User: The target is ChsH2 C-terminal OB-fold domain-containing protein, from unclassified Peptococcaceae. Structures and binding verdicts alike come from computation here, not from experiments, and residues are numbered sequentially along each chain shown.
Target sequence: MECGKKTVPLREELWTASGDQAGLIGSGCTLCGEIFFPKKKSAFCPHCQHEGLQDATLGSRGRITTFTMVHQQPAGGFYKGPVPYAYGVVQLPDGVNVETLFTGCRPDEIRTGLEARLAIEKLYEEDDGTEVLTYKFVPTV
Starting nanobody, the first template: QVQLQESGGGLVQAGGSLRLSCAASGSSISLAWVGWYRQAPGKQREFVAISFLIFEKYAGSVKGRFTISRDNAKNTVYLQMNSLEPEDTAVYYCNVQRADTDYWGQGTQVTVSA

The two are predicted to dock like this:
Amino acid sequence: MECGKKTVPLREELWTASGDQAGLIGSGCTLCGEIFFPKKKSAFCPHCQHEGLQDATLGSRGRITTFTMVHQQPAGGFYKGPVPYAYGVVQLPDGVNVETLFTGCRPDEIRTGLEARLAIEKLYEEDDGTEVLTYKFVPTV
Amino acid sequence: QVQLQESGGGLVQAGGSLRLSCAASGSSISLAWVGWYRQAPGKQREFVAISFLIFEKYAGSVKGRFTISRDNAKNTVYLQMNSLEPEDTAVYYCNVQRADTDYWGQGTQVTVSA
């Protein structure tokens, strides 16, 4: 993080404000036990319709179930991170699937089945230099 | 053989609303960059909205009036356009980028009369 730069999260309530101990914020149903990410605004469970959906702090580690490597910047010019990059799905121990970018390793080291840990990093900068942060996952290679 | 088919365009008075749909076939829009672009007569194609994972971003001229959404089960991308202005008149194009492959629809005309 550069000194003097303003930073904001991509979206409120995606992760706990604990620095390197951050956990994702989701929702859990008190009746059926289903877990969702991101956190739902409604108290009604999308799975069973019970009015018992509550905030849940999710784990910060999971396993990679799917990934894709991309060698070109996407259209629109909003992703300005390095290429090649990778994205995919991490399944957390509570059973929820989290769609994510991968970071902290060479993209060619990524394999399904690897453990990955949560990291909070810059996604892009606004024109005024404000850094927009997002969750990402770091594969254990 | 990925195809994108836009629909929902038409003629609407200023202040009105339209909902555009973009049905994808031949490839999933899950884990894809999906977006809407538009091109008015005599102008370059310009960005309108983009969605990837939980990320959404809008052109400044449409922020607060337009909403991009997707239904991965129906393999469809939407653009809800509210408070339409004559300056929104354009052909609207759906874009899907999956991995290193970029797909475009043929466009749907939106015309906003004063």
The first design combines S30R in CDR1 with A99G in CDR3. Does it weaken or strengthen the association with the target?

Advisor: It is predicted to strengthen it, so both mutations enter the template. Ser30 has no steady target contact, while Arg30 forms a salt bridge with the target's Glu99. Ala99 only grazes Thr68, Val70 and Tyr87; Gly99 makes a backbone hydrogen bond to Tyr87. The new pairing of opposite charges probably helps, though the two mutations aren't separated.

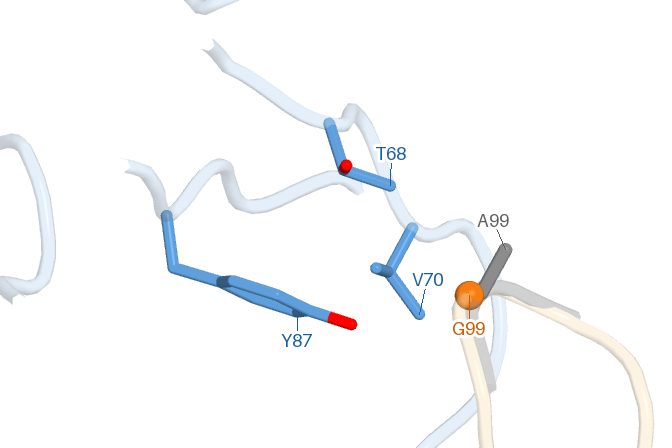
A99G in close-up, with the old side chain gray, the new one orange and target residues Thr68, Val70 and Tyr87 blue. In every panel, a dashed line is a polar contact in that particular model; some don't hold up in repeat predictions, and the text doesn't count them.

User: Next, L53I and I54L, neighbors in CDR2. Is the pair an upgrade?

Advisor: Yes, a predicted upgrade, and both are carried forward. Ile53 keeps Leu53's contacts with the target's Glu99 and Thr100. At 54, Ile touches Leu10, Leu14, Pro38 and Tyr135. Leu54 gives up Leu10 but adds Arg11 and Phe37, plus a backbone hydrogen bond to Arg11. Leucine's different branching may suit this largely hydrophobic patch better, but the gain belongs to the pair.

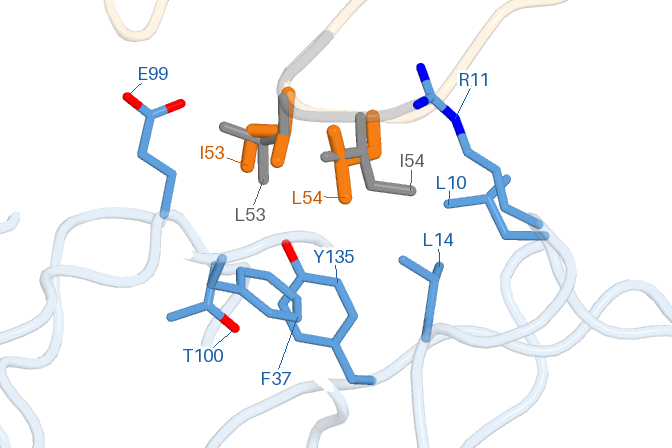
I54L and L53I, with target residues Leu10, Arg11, Leu14, Phe37, Glu99, Thr100 and Tyr135.

User: Give me a call on R30S, L54I, Q97E and T101N together: keep, cut, or indifferent?

Advisor: Cut; binding is predicted to worsen. Ser30 loses the salt bridge with the target's Glu99. Ile54 keeps the backbone hydrogen bond to Arg11 but loses Phe37. Glu97 actually gains, packing against Pro74 and Ala75 and hydrogen-bonding to Ala75's backbone, where Gln97 made only slight contact. Asn101 drops a faint touch on Gln72. The lost charge pair is a plausible contributor, but four mutations changed at once.

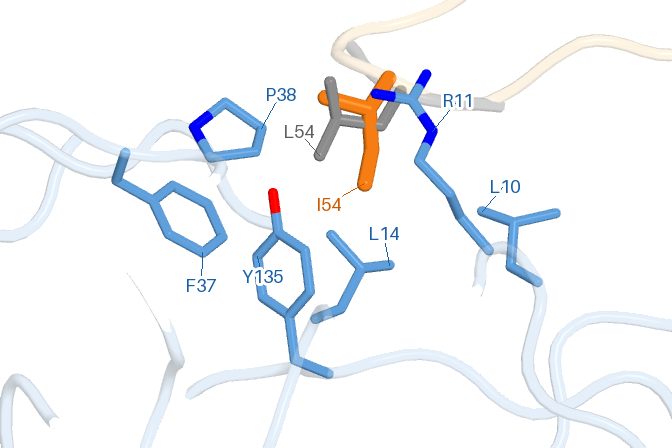
L54I, with target residues Leu10, Arg11, Leu14, Phe37, Pro38 and Tyr135.

User: With the template unchanged, does F52L plus L54F, both in CDR2, raise, lower, or preserve binding?

Advisor: The prediction is that it lowers it, so the template stands. Phe52 lies against the target's Tyr87 and Leu101; Leu52 keeps only Tyr87. Phe54 retains Arg11, Pro38 and Tyr135 but loses Leu14, Phe37 and the backbone hydrogen bond to Arg11. Gly99's backbone bond to Tyr87 disappears too. Leucine's smaller, non-aromatic side chain may cover less of the surface at 52.

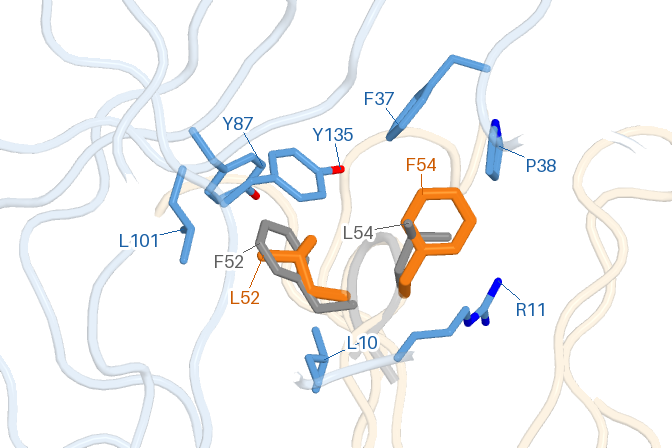
L54F and F52L, with target residues Leu10, Arg11, Phe37, Pro38, Tyr87, Leu101 and Tyr135.

User: How does L31N with L54Y stack up against the template?

Advisor: Far behind it, by prediction, and neither mutation is kept. Asn31 in CDR1 preserves the backbone hydrogen bond to the target's Tyr87 but loses Leu31's contact with Val89. Tyr54 still meets Arg11, Phe37 and Pro38, yet loses Leu14, Tyr135 and the backbone bond to Arg11. Both changes put polar groups where leucine met hydrophobic residues, a likely cost.

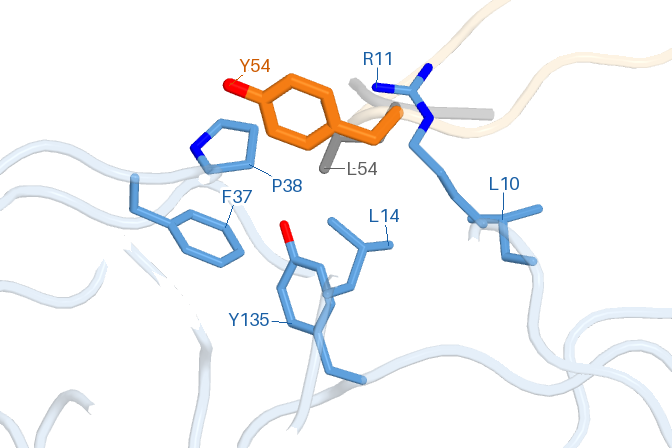
L54Y, with target residues Leu10, Arg11, Leu14, Phe37, Pro38 and Tyr135.

User: I53Y and G99E: does this design weaken or strengthen the association?

Advisor: It is predicted to weaken it greatly, and the template stays put. Tyr53 looks busier than Ile53: besides Glu99 and Thr100 it reaches Leu10, Tyr87, Leu101 and Tyr135, with hydrogen bonds to Thr134 and Tyr135's backbone. Meanwhile, the binder's Glu99 trades glycine's backbone bond to Tyr87 for one to Thr68, and Leu31 loses its own backbone bond to Tyr87. Those losses may outweigh the gains; extra contacts alone don't ensure a better prediction.

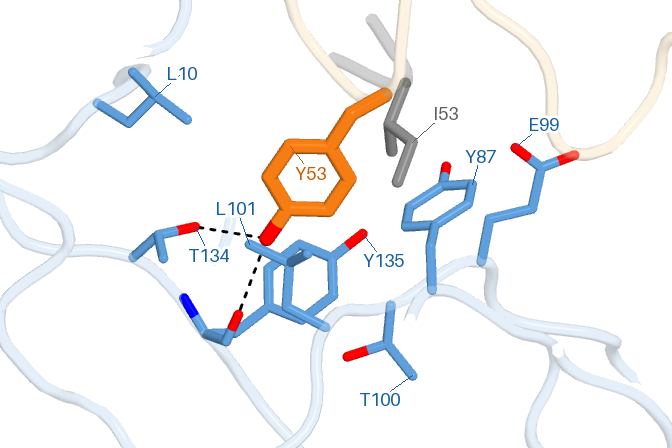
I53Y, with target residues Leu10, Tyr87, Glu99, Thr100, Leu101, Thr134 and Tyr135.

User: Is R30L with I53L an upgrade?

Advisor: No, a steep predicted downgrade, and the template is unchanged. Leu30 still touches the target's Glu99 but, being uncharged, cannot form Arg30's salt bridge. Leu53 keeps the same Glu99 and Thr100 contacts as Ile53. Losing the charge pair probably hurts, though the contacts don't fully explain so large a drop.

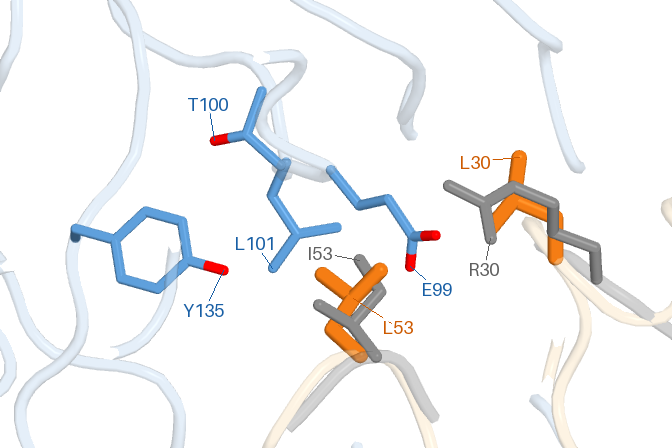
I53L and R30L, with target residues Glu99, Thr100, Leu101 and Tyr135.

User: Your call on F55P in CDR2 and R98Q in CDR3: keep, cut, or indifferent?

Advisor: Cut; binding is predicted to fall sharply. Phe55 sits among the target's Leu10, Phe78, Leu123 and Tyr124, and Pro55 loses Tyr124. Nearby, Lys57 loses its salt bridge with Glu126 and Leu54 loses Phe37. Gln98 touches Tyr87 as lightly as Arg98 does. Proline is smaller, non-aromatic and rigid, which may disturb this stretch of CDR2.

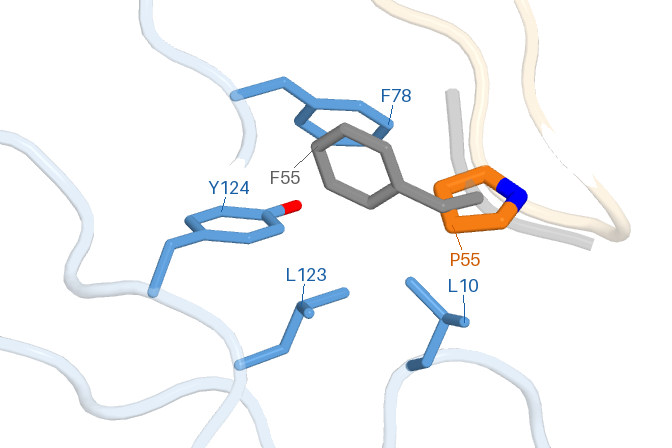
F55P, with target residues Leu10, Phe78, Leu123 and Tyr124.

User: Against the same template, does I50L plus D100G raise, lower, or preserve binding?

Advisor: It is predicted to lower it by a wide margin, so neither is adopted. Leu50 in CDR2 keeps Ile50's contact with the target's Phe78. In CDR3, Asp100 packs against Val70 and His71 and hydrogen-bonds with His71 and Gln72; Gly100 merely brushes Val70 and Gln72. Gly99's backbone bond to Tyr87 goes as well. Glycine has no side chain to replace aspartate's polar contacts, a likely reason for much of the drop.

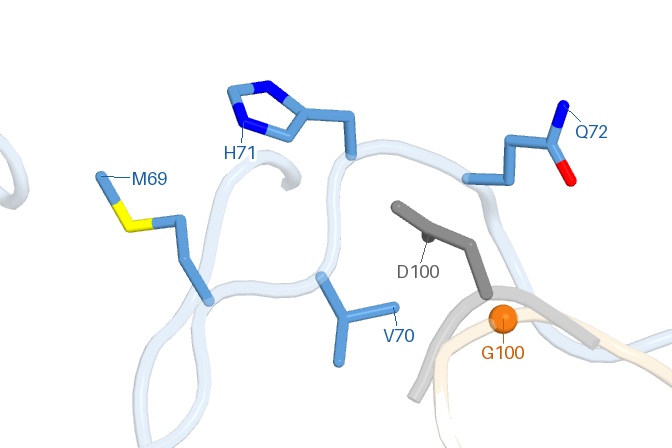
D100G, with target residues Met69, Val70, His71 and Gln72.

User: How does G99P with D100R compare with the template?

Advisor: Far behind it, the models predict, and the template holds. Pro99 lacks glycine's backbone hydrogen bond to the target's Tyr87, leaving faint touches on Thr68, Met69 and His71. Arg100 loses the whole hydrogen-bond network with His71 and Gln72, keeping only slight contact with Gln72. Swapping a negative side chain for a longer, positive one probably doesn't suit this spot, but the two effects can't be divided.

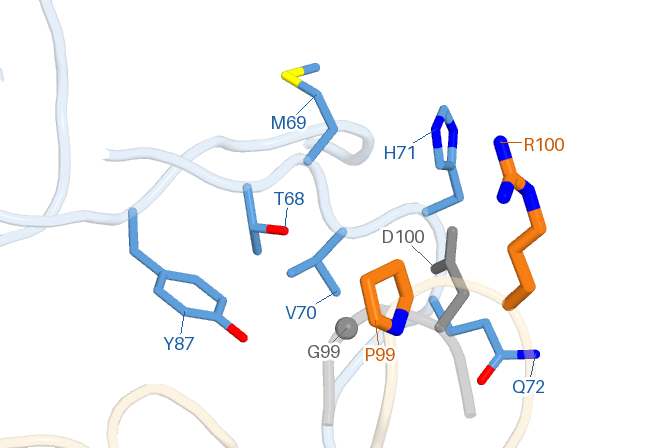
D100R and G99P, with target residues Thr68, Met69, Val70, His71, Gln72 and Tyr87.

User: F52I and K57I, both in CDR2: do they weaken or strengthen the association?

Advisor: They are predicted to weaken it severely, and are dropped. Ile52 keeps the target's Tyr87 but loses Leu101. Ile57 still packs against Phe78 and Tyr124, but has no charge to pair with Glu126, as Lys57 does. The binder's Lys63 picks up that salt bridge, so its loss at 57 may not be decisive. Leu54 also loses contact with Arg11, Leu14 and Tyr135.

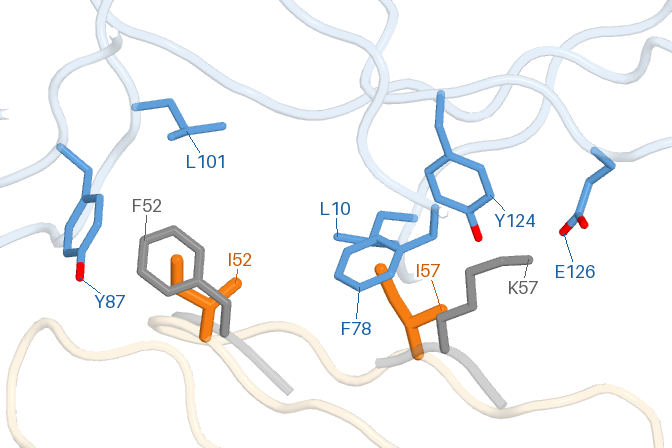
K57I and F52I, with target residues Leu10, Phe78, Tyr87, Leu101, Tyr124 and Glu126.

User: Is R30K with G99R an upgrade?

Advisor: No, a large downgrade by prediction, and the template remains. Lys30 keeps the positive charge and still touches the target's Glu99, but the modelled salt bridge is gone. Arg99 replaces glycine's backbone hydrogen bond to Tyr87 with weak contacts to Thr68, Val70 and Tyr87. A bulky, charged side chain may fit poorly where glycine sat.

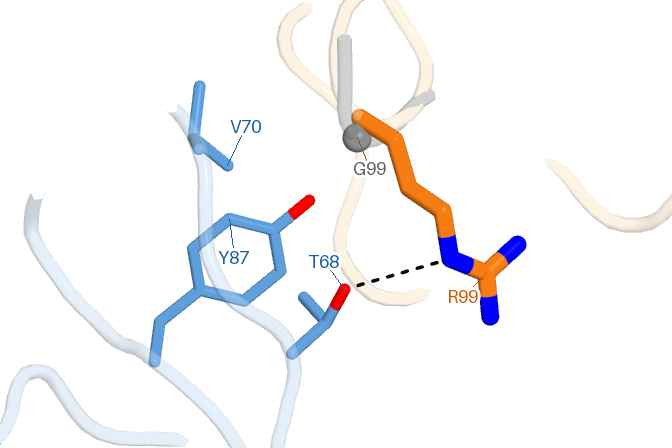
G99R, with target residues Thr68, Val70 and Tyr87.

User: Keep, cut, or indifferent on L31I, F52R, L54P and T101I?

Advisor: Cut; binding is predicted to be much worse. Ile31 shifts toward the target's Phe67 and Thr68, losing the backbone hydrogen bond to Tyr87. Arg52 gains a hydrogen bond to Tyr85 but loses Leu101. Pro54 keeps the backbone bond to Arg11 but loses Phe37 and Pro38. Ile101 loses a slight touch on Gln72, and Arg30 loses its salt bridge with Glu99. Placing a charge at 52, beside hydrophobic Leu101, may be one cost among several.

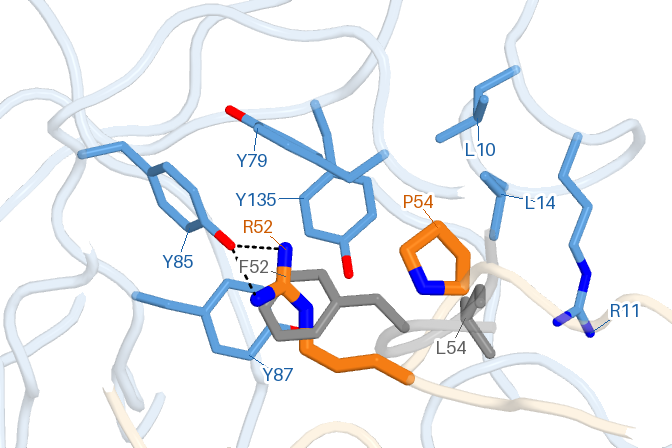
L54P and F52R, with target residues Leu10, Arg11, Leu14, Tyr79, Tyr85, Tyr87 and Tyr135.

User: Does L54W plus T101L raise, lower, or preserve binding?

Advisor: It roughly preserves it, according to the prediction, so the template stays as it is. Trp54 loses the backbone hydrogen bond to the target's Arg11 and the contact with Phe37, but still covers Arg11, Leu14, Pro38 and Tyr135. Leu101 grazes Gln72 much as Thr101 does. Tryptophan's broad hydrophobic surface may offset what is lost.

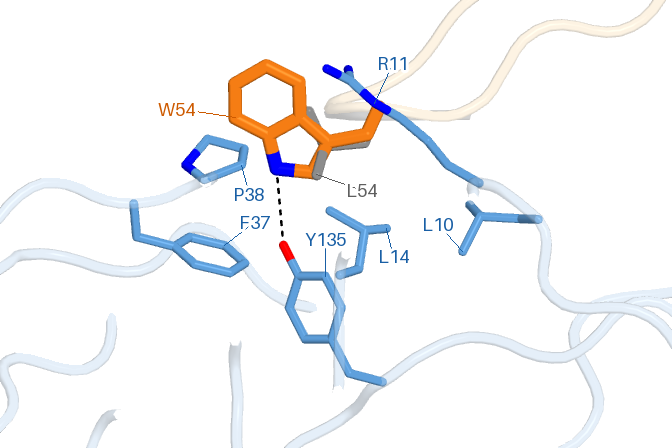
L54W, with target residues Leu10, Arg11, Leu14, Phe37, Pro38 and Tyr135.

User: And G99Y with D100L, adjacent in CDR3: ahead of the template, behind, or level?

Advisor: Far behind, by prediction, and neither is retained. The model doesn't settle on a reliable placement for this design, so there are no new contacts to interpret. What is at stake is Gly99's backbone bond to the target's Tyr87 and Asp100's hydrogen bonds with His71 and Gln72. Leucine's nonpolar side chain can't reproduce the latter, which may contribute.

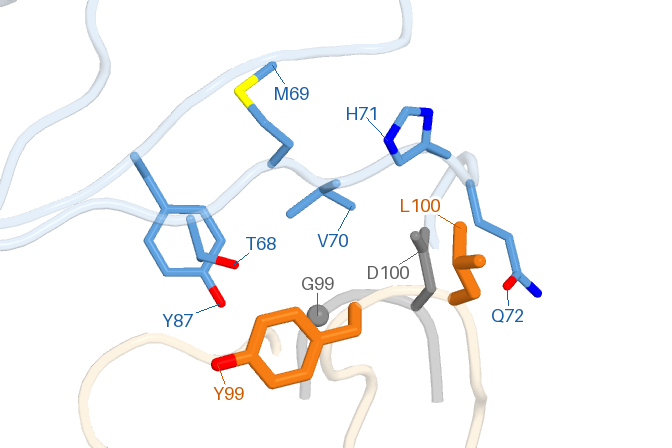
D100L and G99Y, with target residues Thr68, Met69, Val70, His71, Gln72 and Tyr87.

User: I50A and G99D: does the pair weaken or strengthen the association?

Advisor: It is predicted to weaken it strongly, leaving the template unchanged. Ala50 still reaches the target's Phe78, though with a smaller side chain. Asp99 loses the backbone hydrogen bond to Tyr87 and only skims Thr68. The binder's Asp102 gains a hydrogen bond to Gln72, evidently not enough to compensate. Losing glycine at 99 is a likely factor, but Ala50 may share the blame.

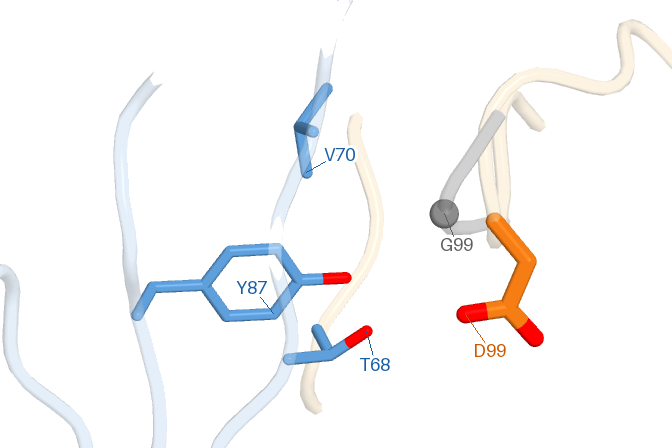
G99D, with target residues Thr68, Val70 and Tyr87.

User: Is L31M with D100W an upgrade?

Advisor: No, a marked downgrade in the predictions, and both are left out. Met31 moves onto the target's Phe67, Thr68, Tyr87 and Gly88, losing Val89, Glu99 and the backbone bond to Tyr87. Trp100 still packs on His71 and keeps a backbone bond to Gln72, but aspartate's side-chain hydrogen bonds vanish. Gly99's backbone bond to Tyr87 goes too. Tryptophan's bulk probably doesn't make up for the missing acid.

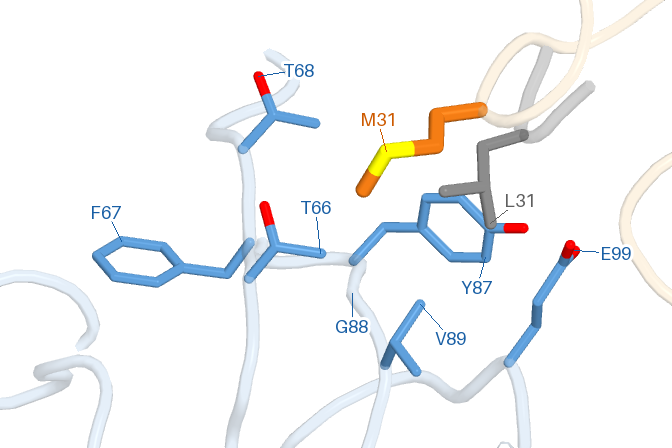
L31M, with target residues Thr66, Phe67, Thr68, Tyr87, Gly88, Val89 and Glu99.

User: What's the call on V34L, F55M, Q97L and D102E: keep, cut, or indifferent?

Advisor: Keep; binding is predicted to improve, and all four join the template. Leu34, like Val34, has no steady target contact. Met55 loses the target's Phe78 but holds Leu10, Leu123 and Tyr124. Leu97 packs on Gln72 and Pro74, where Gln97 made only slight contact. Glu102 touches Ala75 lightly instead of Gln72. Around them, Phe47 gains Phe78 and Trp33 gains Tyr79. Leu97's added hydrophobic contact may help, but the four mutations aren't separated.

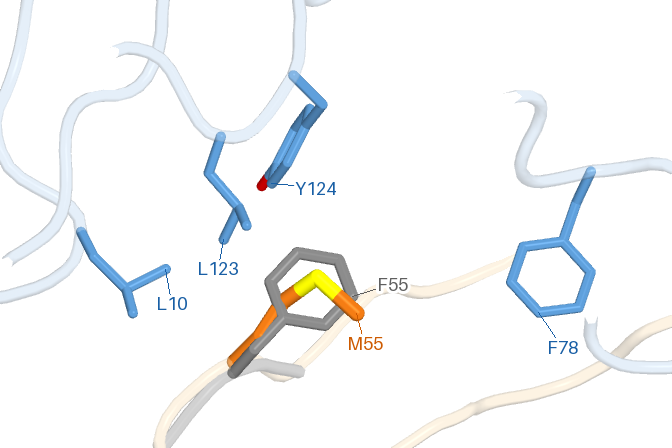
F55M, with target residues Leu10, Phe78, Leu123 and Tyr124.

User: So which design is best overall, and what does this target want from a binder?

Advisor: The template after that change is the best, predicted to bind far better than the start. It carries S30R, V34L, L53I, I54L, F55M, Q97L, A99G and D102E.
Final sequence: QVQLQESGGGLVQAGGSLRLSCAASGSSIRLAWLGWYRQAPGKQREFVAISFILMEKYAGSVKGRFTISRDNAKNTVYLQMNSLEPEDTAVYYCNVLRGDTEYWGQGTQVTVSA

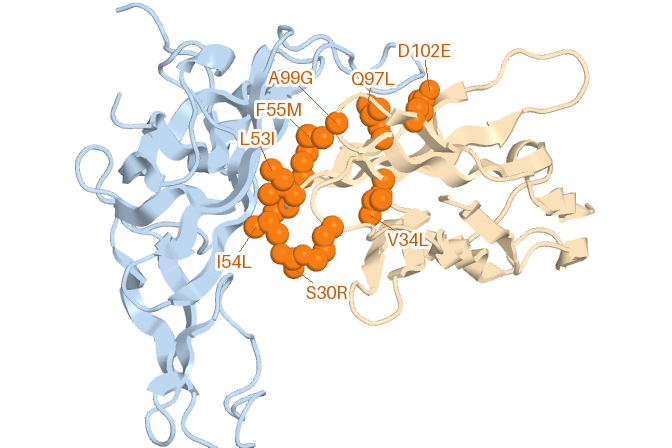
The whole final complex, target pale blue and binder pale orange, with the side chains that differ from the start as orange spheres.

The predictions favor a hydrophobic CDR2 framed by polar anchors. At 54, leucine suits the patch formed by the target's Arg11, Leu14, Phe37, Pro38 and Tyr135; tryptophan looks comparable, while designs with Ile, Phe, Tyr or Pro there fell behind. Keep Phe52 against Tyr87 and Leu101, since designs with Leu, Ile or Arg did worse. Position 55 accepts Phe or Met beside Leu10, Leu123 and Tyr124, but the proline design fared badly.

In CDR1, favor Arg30 for its salt bridge with the target's Glu99, and Leu31 for its backbone bond to Tyr87 and its hydrophobic contacts. In CDR3, keep Gly99 and Asp100: every design replacing either was predicted far worse. Glycine allows a backbone bond to Tyr87, and aspartate supplies hydrogen bonds to His71 and Gln72. Leu97 appears useful against Pro74.

Avoid bulk or charge at 99, loss of the acid at 100, and trading these anchors for sheer contact count. Because the mutations came in groups, these are leanings rather than proven single effects.